# Editing a minibinder against a GNAT family N-acetyltransferase

A tryptophan in a loop of the target meets side chains from three different binder helices. It marks the binding site on this GNAT family N-acetyltransferase from Actinomycetes, a surface rich in aromatic and acidic residues. Structures and outcomes here are all computed, so each verdict reflects a modelled interface and not a laboratory measurement.

Target sequence: MAPGGRARILAGPRRRVAPAANGRSTDDKGDGVDAAQTWRLLHGTEPVGEITVTEQDWPWLSGPFSPRPRFADFAPLFARELALVEAMATDDSAAAAEAWETAYAPITSALRLEGPDGAVAGFLLHIEDGSAWFRWHD

Starting 69-residue minibinder: QTRIEKPLEELKRLLKENEGDEEKVKEAIKAFFFSPALYKGKQRKIRNEAFEELAKYGITEEDAKRIMS

Here is the predicted structure of the unmutated complex.
Amino acid sequence: MAPGGRARILAGPRRRVAPAANGRSTDDKGDGVDAAQTWRLLHGTEPVGEITVTEQDWPWLSGPFSPRPRFADFAPLFARELALVEAMATDDSAAAAEAWETAYAPITSALRLEGPDGAVAGFLLHIEDGSAWFRWHD
Amino acid sequence: QTRIEKPLEELKRLLKENEGDEEKVKEAIKAFFFSPALYKGKQRKIRNEAFEELAKYGITEEDAKRIMS
């Protein structure tokens, strides 16, 4: 890419608009993001918990997490993956990344995340102490 | 400052190495924004630095968001 030029836009087919995390939301006629979005964490069709998105700082969405009883079966997975993420803050080895990937795979294998526009293809979700923060993509 | 800067350095390297290769540049952007090493507390600063780097290649914030969606 040359300084005076512009790379071609690298957009693929768009299946879903990302959440309006940048403050240009039009979900409601109110000013800014007055209404909190609700995201649902599911095991199959069974609700596992809900995330009330109260903060948007693209690519991150965050807010309170309200667990359903089924969440107890998955809480250890979230505790372990988050501990490994935090370990990576001081360990940039391939082994640390692989350990996290191994710990995270059961979460994406068992659970789905649904936003206002339906289920997302992929997500990076952390849950701790009644709070959730996440990123997603199609 | 050193703990979460590795993904940014990798993004910079991949952008330079793959300039003109649309698919590899797209993959590098996705890898950066979905990196588990970007965690709560420092992501805004590192994200903003990534946008500055992408701008050198004519890739806007809107382009990156479109790629990630």

That tryptophan is target Trp58, and it touches binder Phe33, Phe51, Lys65 and Met68. Nearby, the end of binder helix 2 lies against target Arg135, and arginines from helix 3 pair with target Asp57. Each step edits the incumbent, the best design so far, and is judged against it.

## Step 1: p.Pro36Ile

The edit p.Pro36Ile causes a large predicted loss. Binder Pro36, in the loop after helix 2, rests against target Met88 and Trp100, but with isoleucine the binder cannot be placed reliably. Hydrophobicity alone seems insufficient, and proline's compact ring or restricted backbone may be what suits this spot.

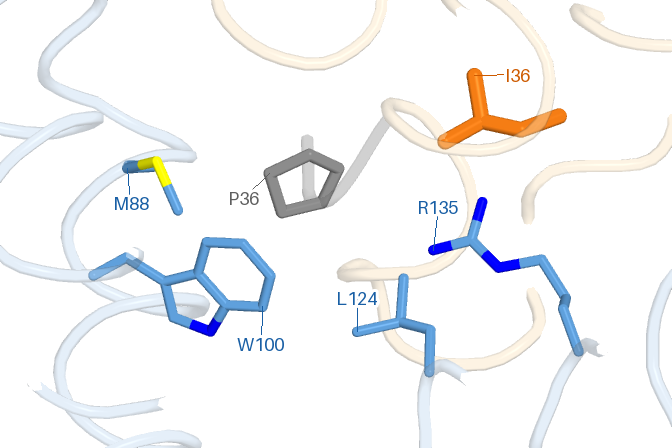
The p.Pro36Ile variant laid onto the earlier pose, with the old side chain gray, the new one orange, and target Met88, Trp100, Leu124 and Arg135 blue. Only one of the repeated predictions is pictured each time, with dashes for its possible hydrogen bonds; the description keeps to bonds found in a majority of the models.

## Step 2: p.Tyr57Phe

With p.Tyr57Phe, predicted binding is essentially unchanged. Binder Tyr57 in helix 3 has no consistent target contact, and neither does phenylalanine. The pose shifts, but the hydroxyl appears dispensable.

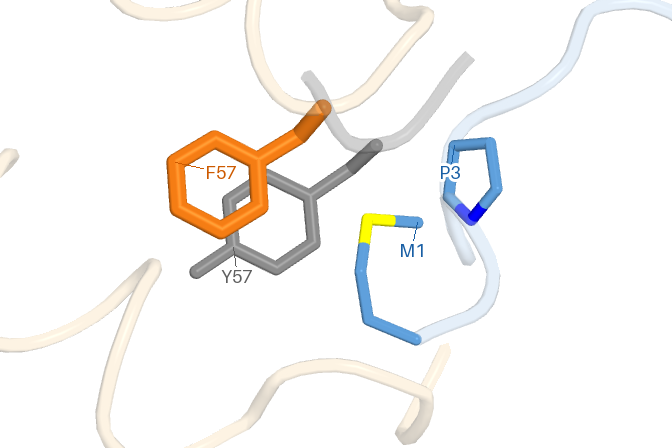
The p.Tyr57Phe edit with target Met1 and Pro3.

## Step 3: p.Gln43Asn

The p.Gln43Asn variant performs about as well as the incumbent in silico. Shortening this helix 3 side chain removes its contact with target Trp60, and the binder moves. Binder Leu38 and Tyr39 now reach Trp60, and the Pro36 backbone hydrogen-bonds to target His126. Meanwhile, binder Arg3 leaves target Ala89, and Phe33 loses its backbone hydrogen bond to target Arg135. These changes may cancel out.

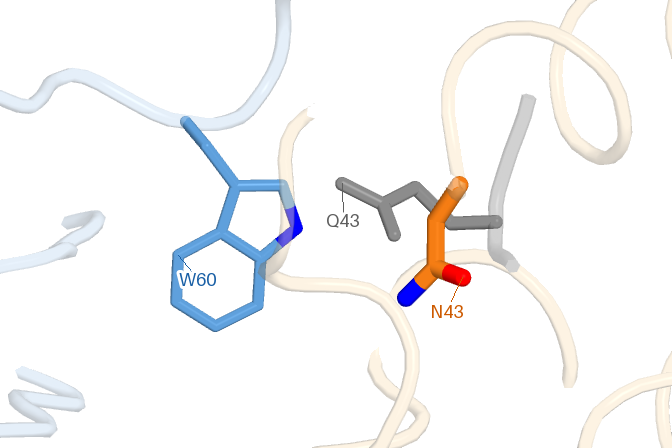
The p.Gln43Asn edit beside target Trp60.

## Step 4: p.Phe34Pro

Predicted binding is sharply reduced by p.Phe34Pro. Binder Phe34 ends helix 2 and lies against target Arg135, Trp136 and His137, whereas the variant finds no dependable binding position. Proline removes both a large side chain and a backbone NH, so it probably sacrifices packing and may distort the helix end.

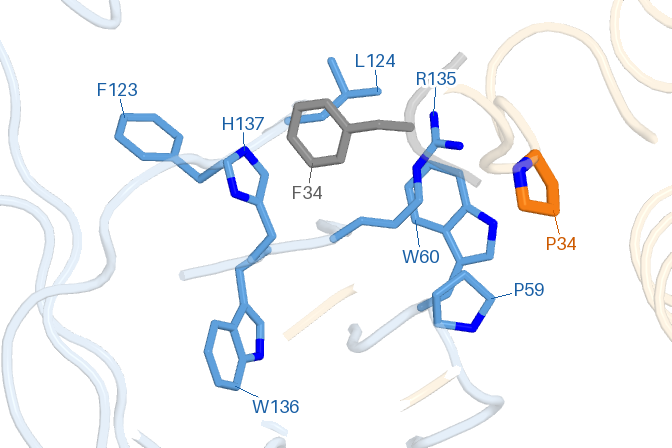
The p.Phe34Pro variant laid onto the earlier pose, among target residues including Phe123, Leu124, Arg135, Trp136 and His137.

## Step 5: p.Glu62Asp

The predicted effect of p.Glu62Asp is neutral. Neither acid at this helix 4 position keeps hold of the target. A shift in pose brings binder Tyr39 against target Val85, without evident benefit.

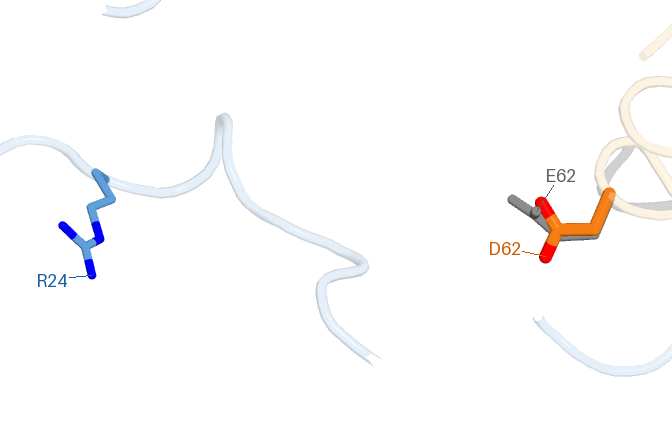
The p.Glu62Asp edit with target Arg24.

## Step 6: p.Arg47Asp

The p.Arg47Asp variant underperforms in silico. Binder Arg47, in helix 3, forms a salt bridge with target Asp57 and a hydrogen bond to the backbone of target Trp58. With aspartate, the modelled placement becomes uncertain. A likely reason is that an acid replaces neither interaction and puts like charges together.

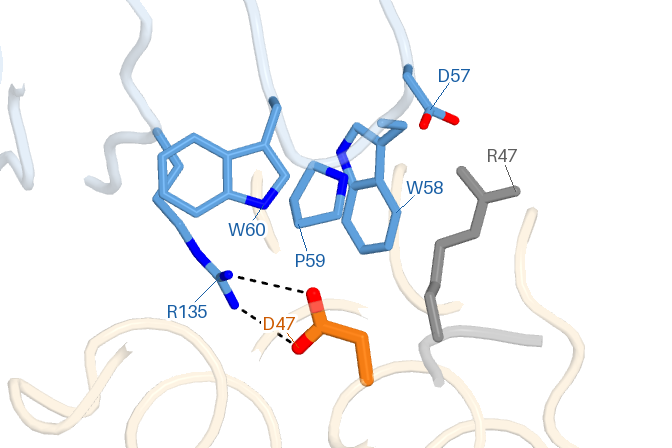
The p.Arg47Asp edit with target Asp57, Trp58, Pro59, Trp60 and Arg135.

## Step 7: p.Tyr57Leu

Making p.Tyr57Leu leaves predicted binding about the same. Like the tyrosine, leucine has no steady partner on the target, although the binder shifts and its Tyr39 meets target Val85. The interface does not seem to need an aromatic ring here.

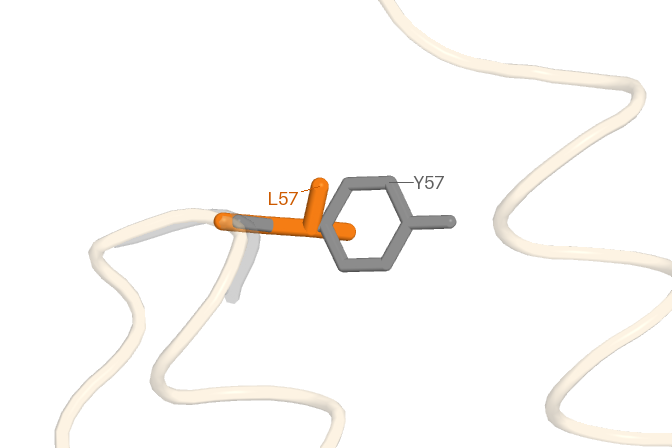
The p.Tyr57Leu edit, with the old binder laid onto the new pose and no target residue close enough to draw.

## Step 8: p.Tyr57Ala

The edit p.Tyr57Ala brings neither a predicted gain nor a loss. Alanine also lacks a lasting target contact, while in the shifted pose binder Lys40 forms a salt bridge with target Glu128. Side-chain size seems to matter little at binder position 57. The starting design remains the incumbent.

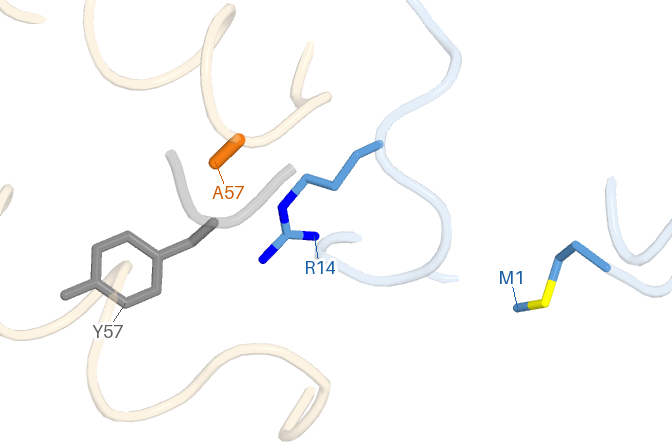
The p.Tyr57Ala edit with target Met1 and Arg14.

## Step 9: p.Tyr39Glu

With p.Tyr39Glu, predicted binding is improved, and the variant becomes the incumbent. The tyrosine, in the loop between binder helices 2 and 3, leans on target Ala89. Glutamate only grazes target Trp60, Val85 and Ala89. However, the pose shifts, and neighbouring binder Lys40 gains a salt bridge with target Glu55 and contact with Trp60. The benefit may therefore be indirect, a reason to inspect an edit's neighbours as well.

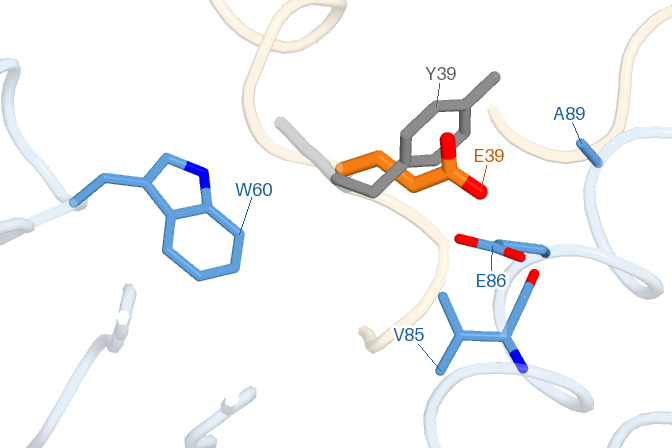
The p.Tyr39Glu edit with target Trp60, Val85, Glu86 and Ala89.

## Step 10: p.Phe34Met

Adding p.Phe34Met gives a predicted gain and is carried forward with Glu39. In the incumbent's pose, binder Phe34 touches target Phe123, Leu124, Arg135, Trp136 and His137, and methionine keeps all these partners. Elsewhere, a hydrogen bond appears between the backbones of binder Met68 and target Asp138. A flexible hydrophobic chain may settle into this patch better than a rigid ring, while retaining the reach and helical backbone that proline lacks.

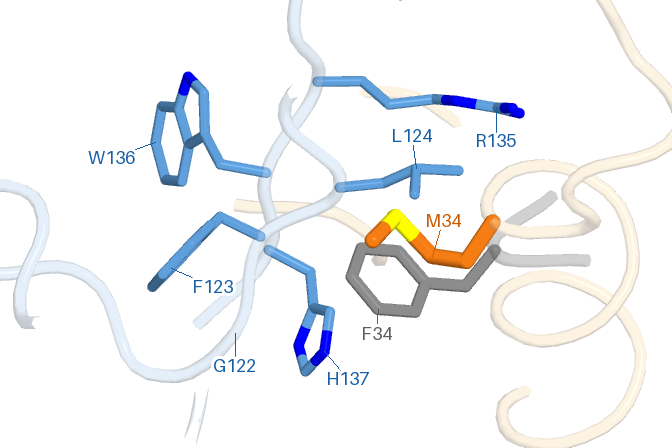
The p.Phe34Met edit with target Gly122, Phe123, Leu124, Arg135, Trp136 and His137.

## Step 11: p.Gln43Asp

The p.Gln43Asp variant outperforms the incumbent in silico by a wide margin and replaces it. Where glutamine simply rests against target Trp60, aspartate forms a hydrogen bond to it. A carboxylate is a strong acceptor for an indole NH, which may explain why the similarly sized but neutral asparagine offers no gain in step 3. That variant lacks Glu39 and Met34, however, so the comparison does not isolate charge.

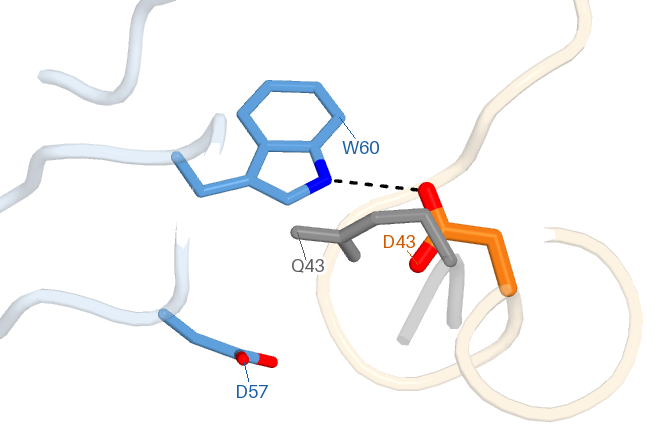
The p.Gln43Asp edit with target Asp57 and Trp60.

## Step 12: p.Met68Phe

Predicted binding holds level with p.Met68Phe, so the incumbent keeps methionine in helix 4. Phenylalanine preserves the contact with target Trp58 and the backbone hydrogen bond with Asp138, and also reaches target His137. As the pose shifts, binder Met34 parts from target Leu124 and binder Ser69 from target Trp136, plausibly offsetting the addition.

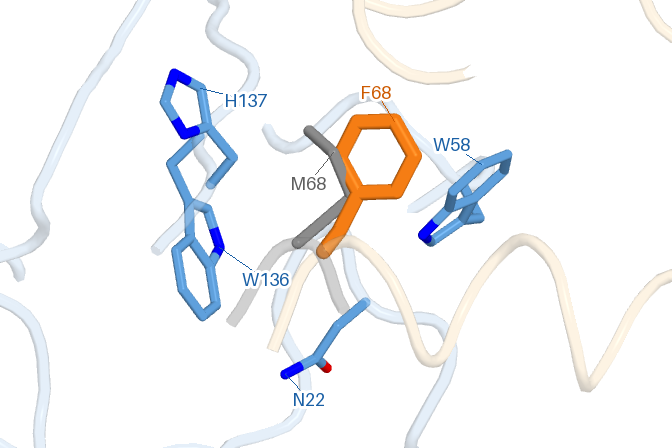
The p.Met68Phe edit with target Asn22, Trp58, Trp136 and His137.

## Step 13: p.Pro36Asp

The predicted effect of p.Pro36Asp is strongly negative. Proline's fit against target Met88 and Trp100 gives way to a complex too uncertain to interpret. A charge should suit that nonpolar patch poorly, but isoleucine also fares badly, so losing proline's shape or stiffness is the likelier shared cause.

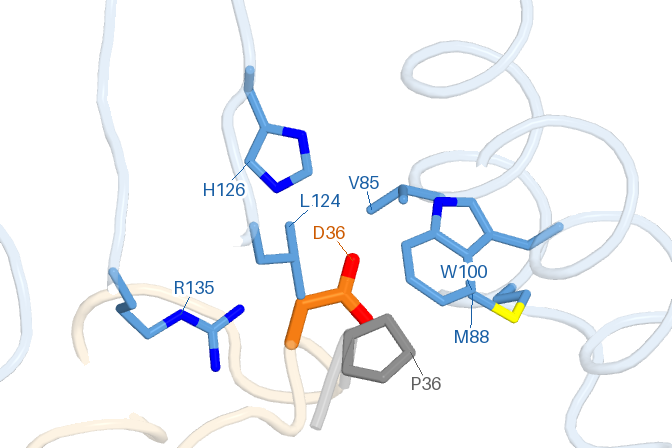
The p.Pro36Asp variant laid onto the earlier pose, among target residues including Met88, Trp100 and His126.

## Step 14: p.Lys6Leu

The edit p.Lys6Leu reduces predicted binding and is not kept. Binder Lys6, in helix 1, forms a salt bridge with target Asp92 and hydrogen-bonds to its backbone. Leucine still touches Asp92 but can make neither bond, and binder Asp43 also loses its hydrogen bond to target Trp60. New contacts from binder Arg3 to target Asp92, and from binder Leu38 to target Trp60 and Arg135, apparently do not compensate.

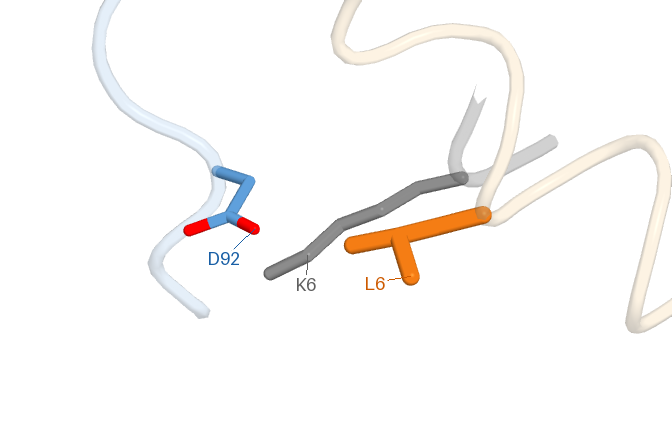
The p.Lys6Leu edit beside target Asp92.

## Step 15: p.Leu38Gln

A large predicted loss follows p.Leu38Gln, and the incumbent stands. Leu38, in the binder loop, only brushes target Trp60 and Arg135, while glutamine sits against Arg135. The pose shifts, and binder Lys30 loses its hydrogen bond to the backbone of target Asp138. These contacts do not readily explain so large a drop. Leucine may help hold the loop in shape.

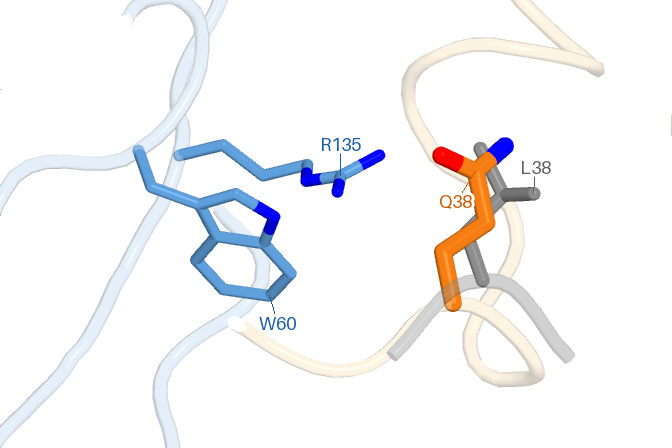
The p.Leu38Gln edit with target Trp60 and Arg135.

## Step 16: p.Lys40Arg

With p.Lys40Arg, predicted binding is effectively unchanged, and lysine stays. Either residue at this loop position lies against target Trp60, Ser62 and Trp133. Arginine trades the salt bridge with target Glu55 for a hydrogen bond to Ser62, apparently an even exchange.

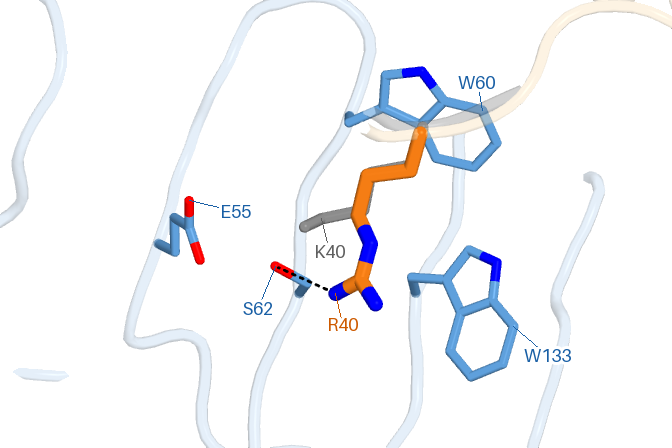
The p.Lys40Arg edit with target Glu55, Trp60, Ser62 and Trp133.

## The resulting design

The best design of the series carries p.Phe34Met + p.Tyr39Glu + p.Gln43Asp. Its interface is modelled with confidence, and its predicted binding is greatly improved over the start.

Final sequence: QTRIEKPLEELKRLLKENEGDEEKVKEAIKAFFMSPALEKGKDRKIRNEAFEELAKYGITEEDAKRIMS

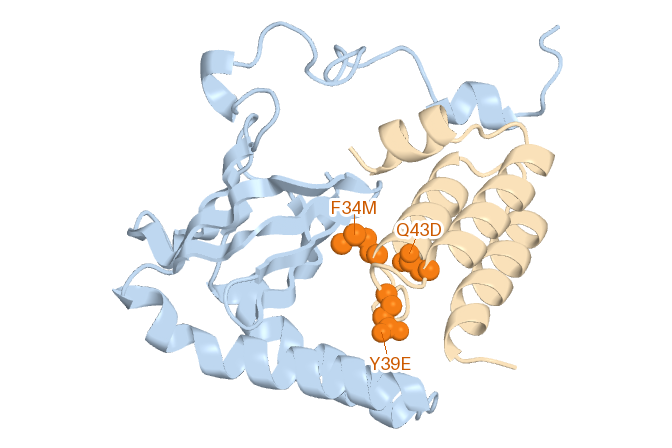
The whole final complex, with the target pale blue, the binder pale orange, and the side chains from p.Phe34Met + p.Tyr39Glu + p.Gln43Asp as orange spheres.

## What this target wants from a binder

The predictions favor a nonpolar core at the end of binder helix 2 and in the following loop. That means methionine at position 34 against the target's Phe123 and Trp136 patch, proline at 36 against target Met88 and Trp100, and leucine at 38 despite its light contact. Binder Phe33, Phe51 and Met68 surround target Trp58, although only position 68 is varied here, and it also accepts phenylalanine.

Around this core, they favor well-matched polar groups: aspartate at binder position 43 for target Trp60, lysine at 6 for target Asp92, and arginine at 47 for target Asp57. Binder position 40 takes lysine or arginine, and glutamate is preferred to tyrosine at 39, perhaps through its effect on the pose.

The predictions argue against replacing binder Pro36, or placing proline at 34, glutamine at 38, an acid at 47 or leucine at 6. Binder positions 57 and 62 make no steady target contact, and they tolerate the edits tried without any predicted benefit.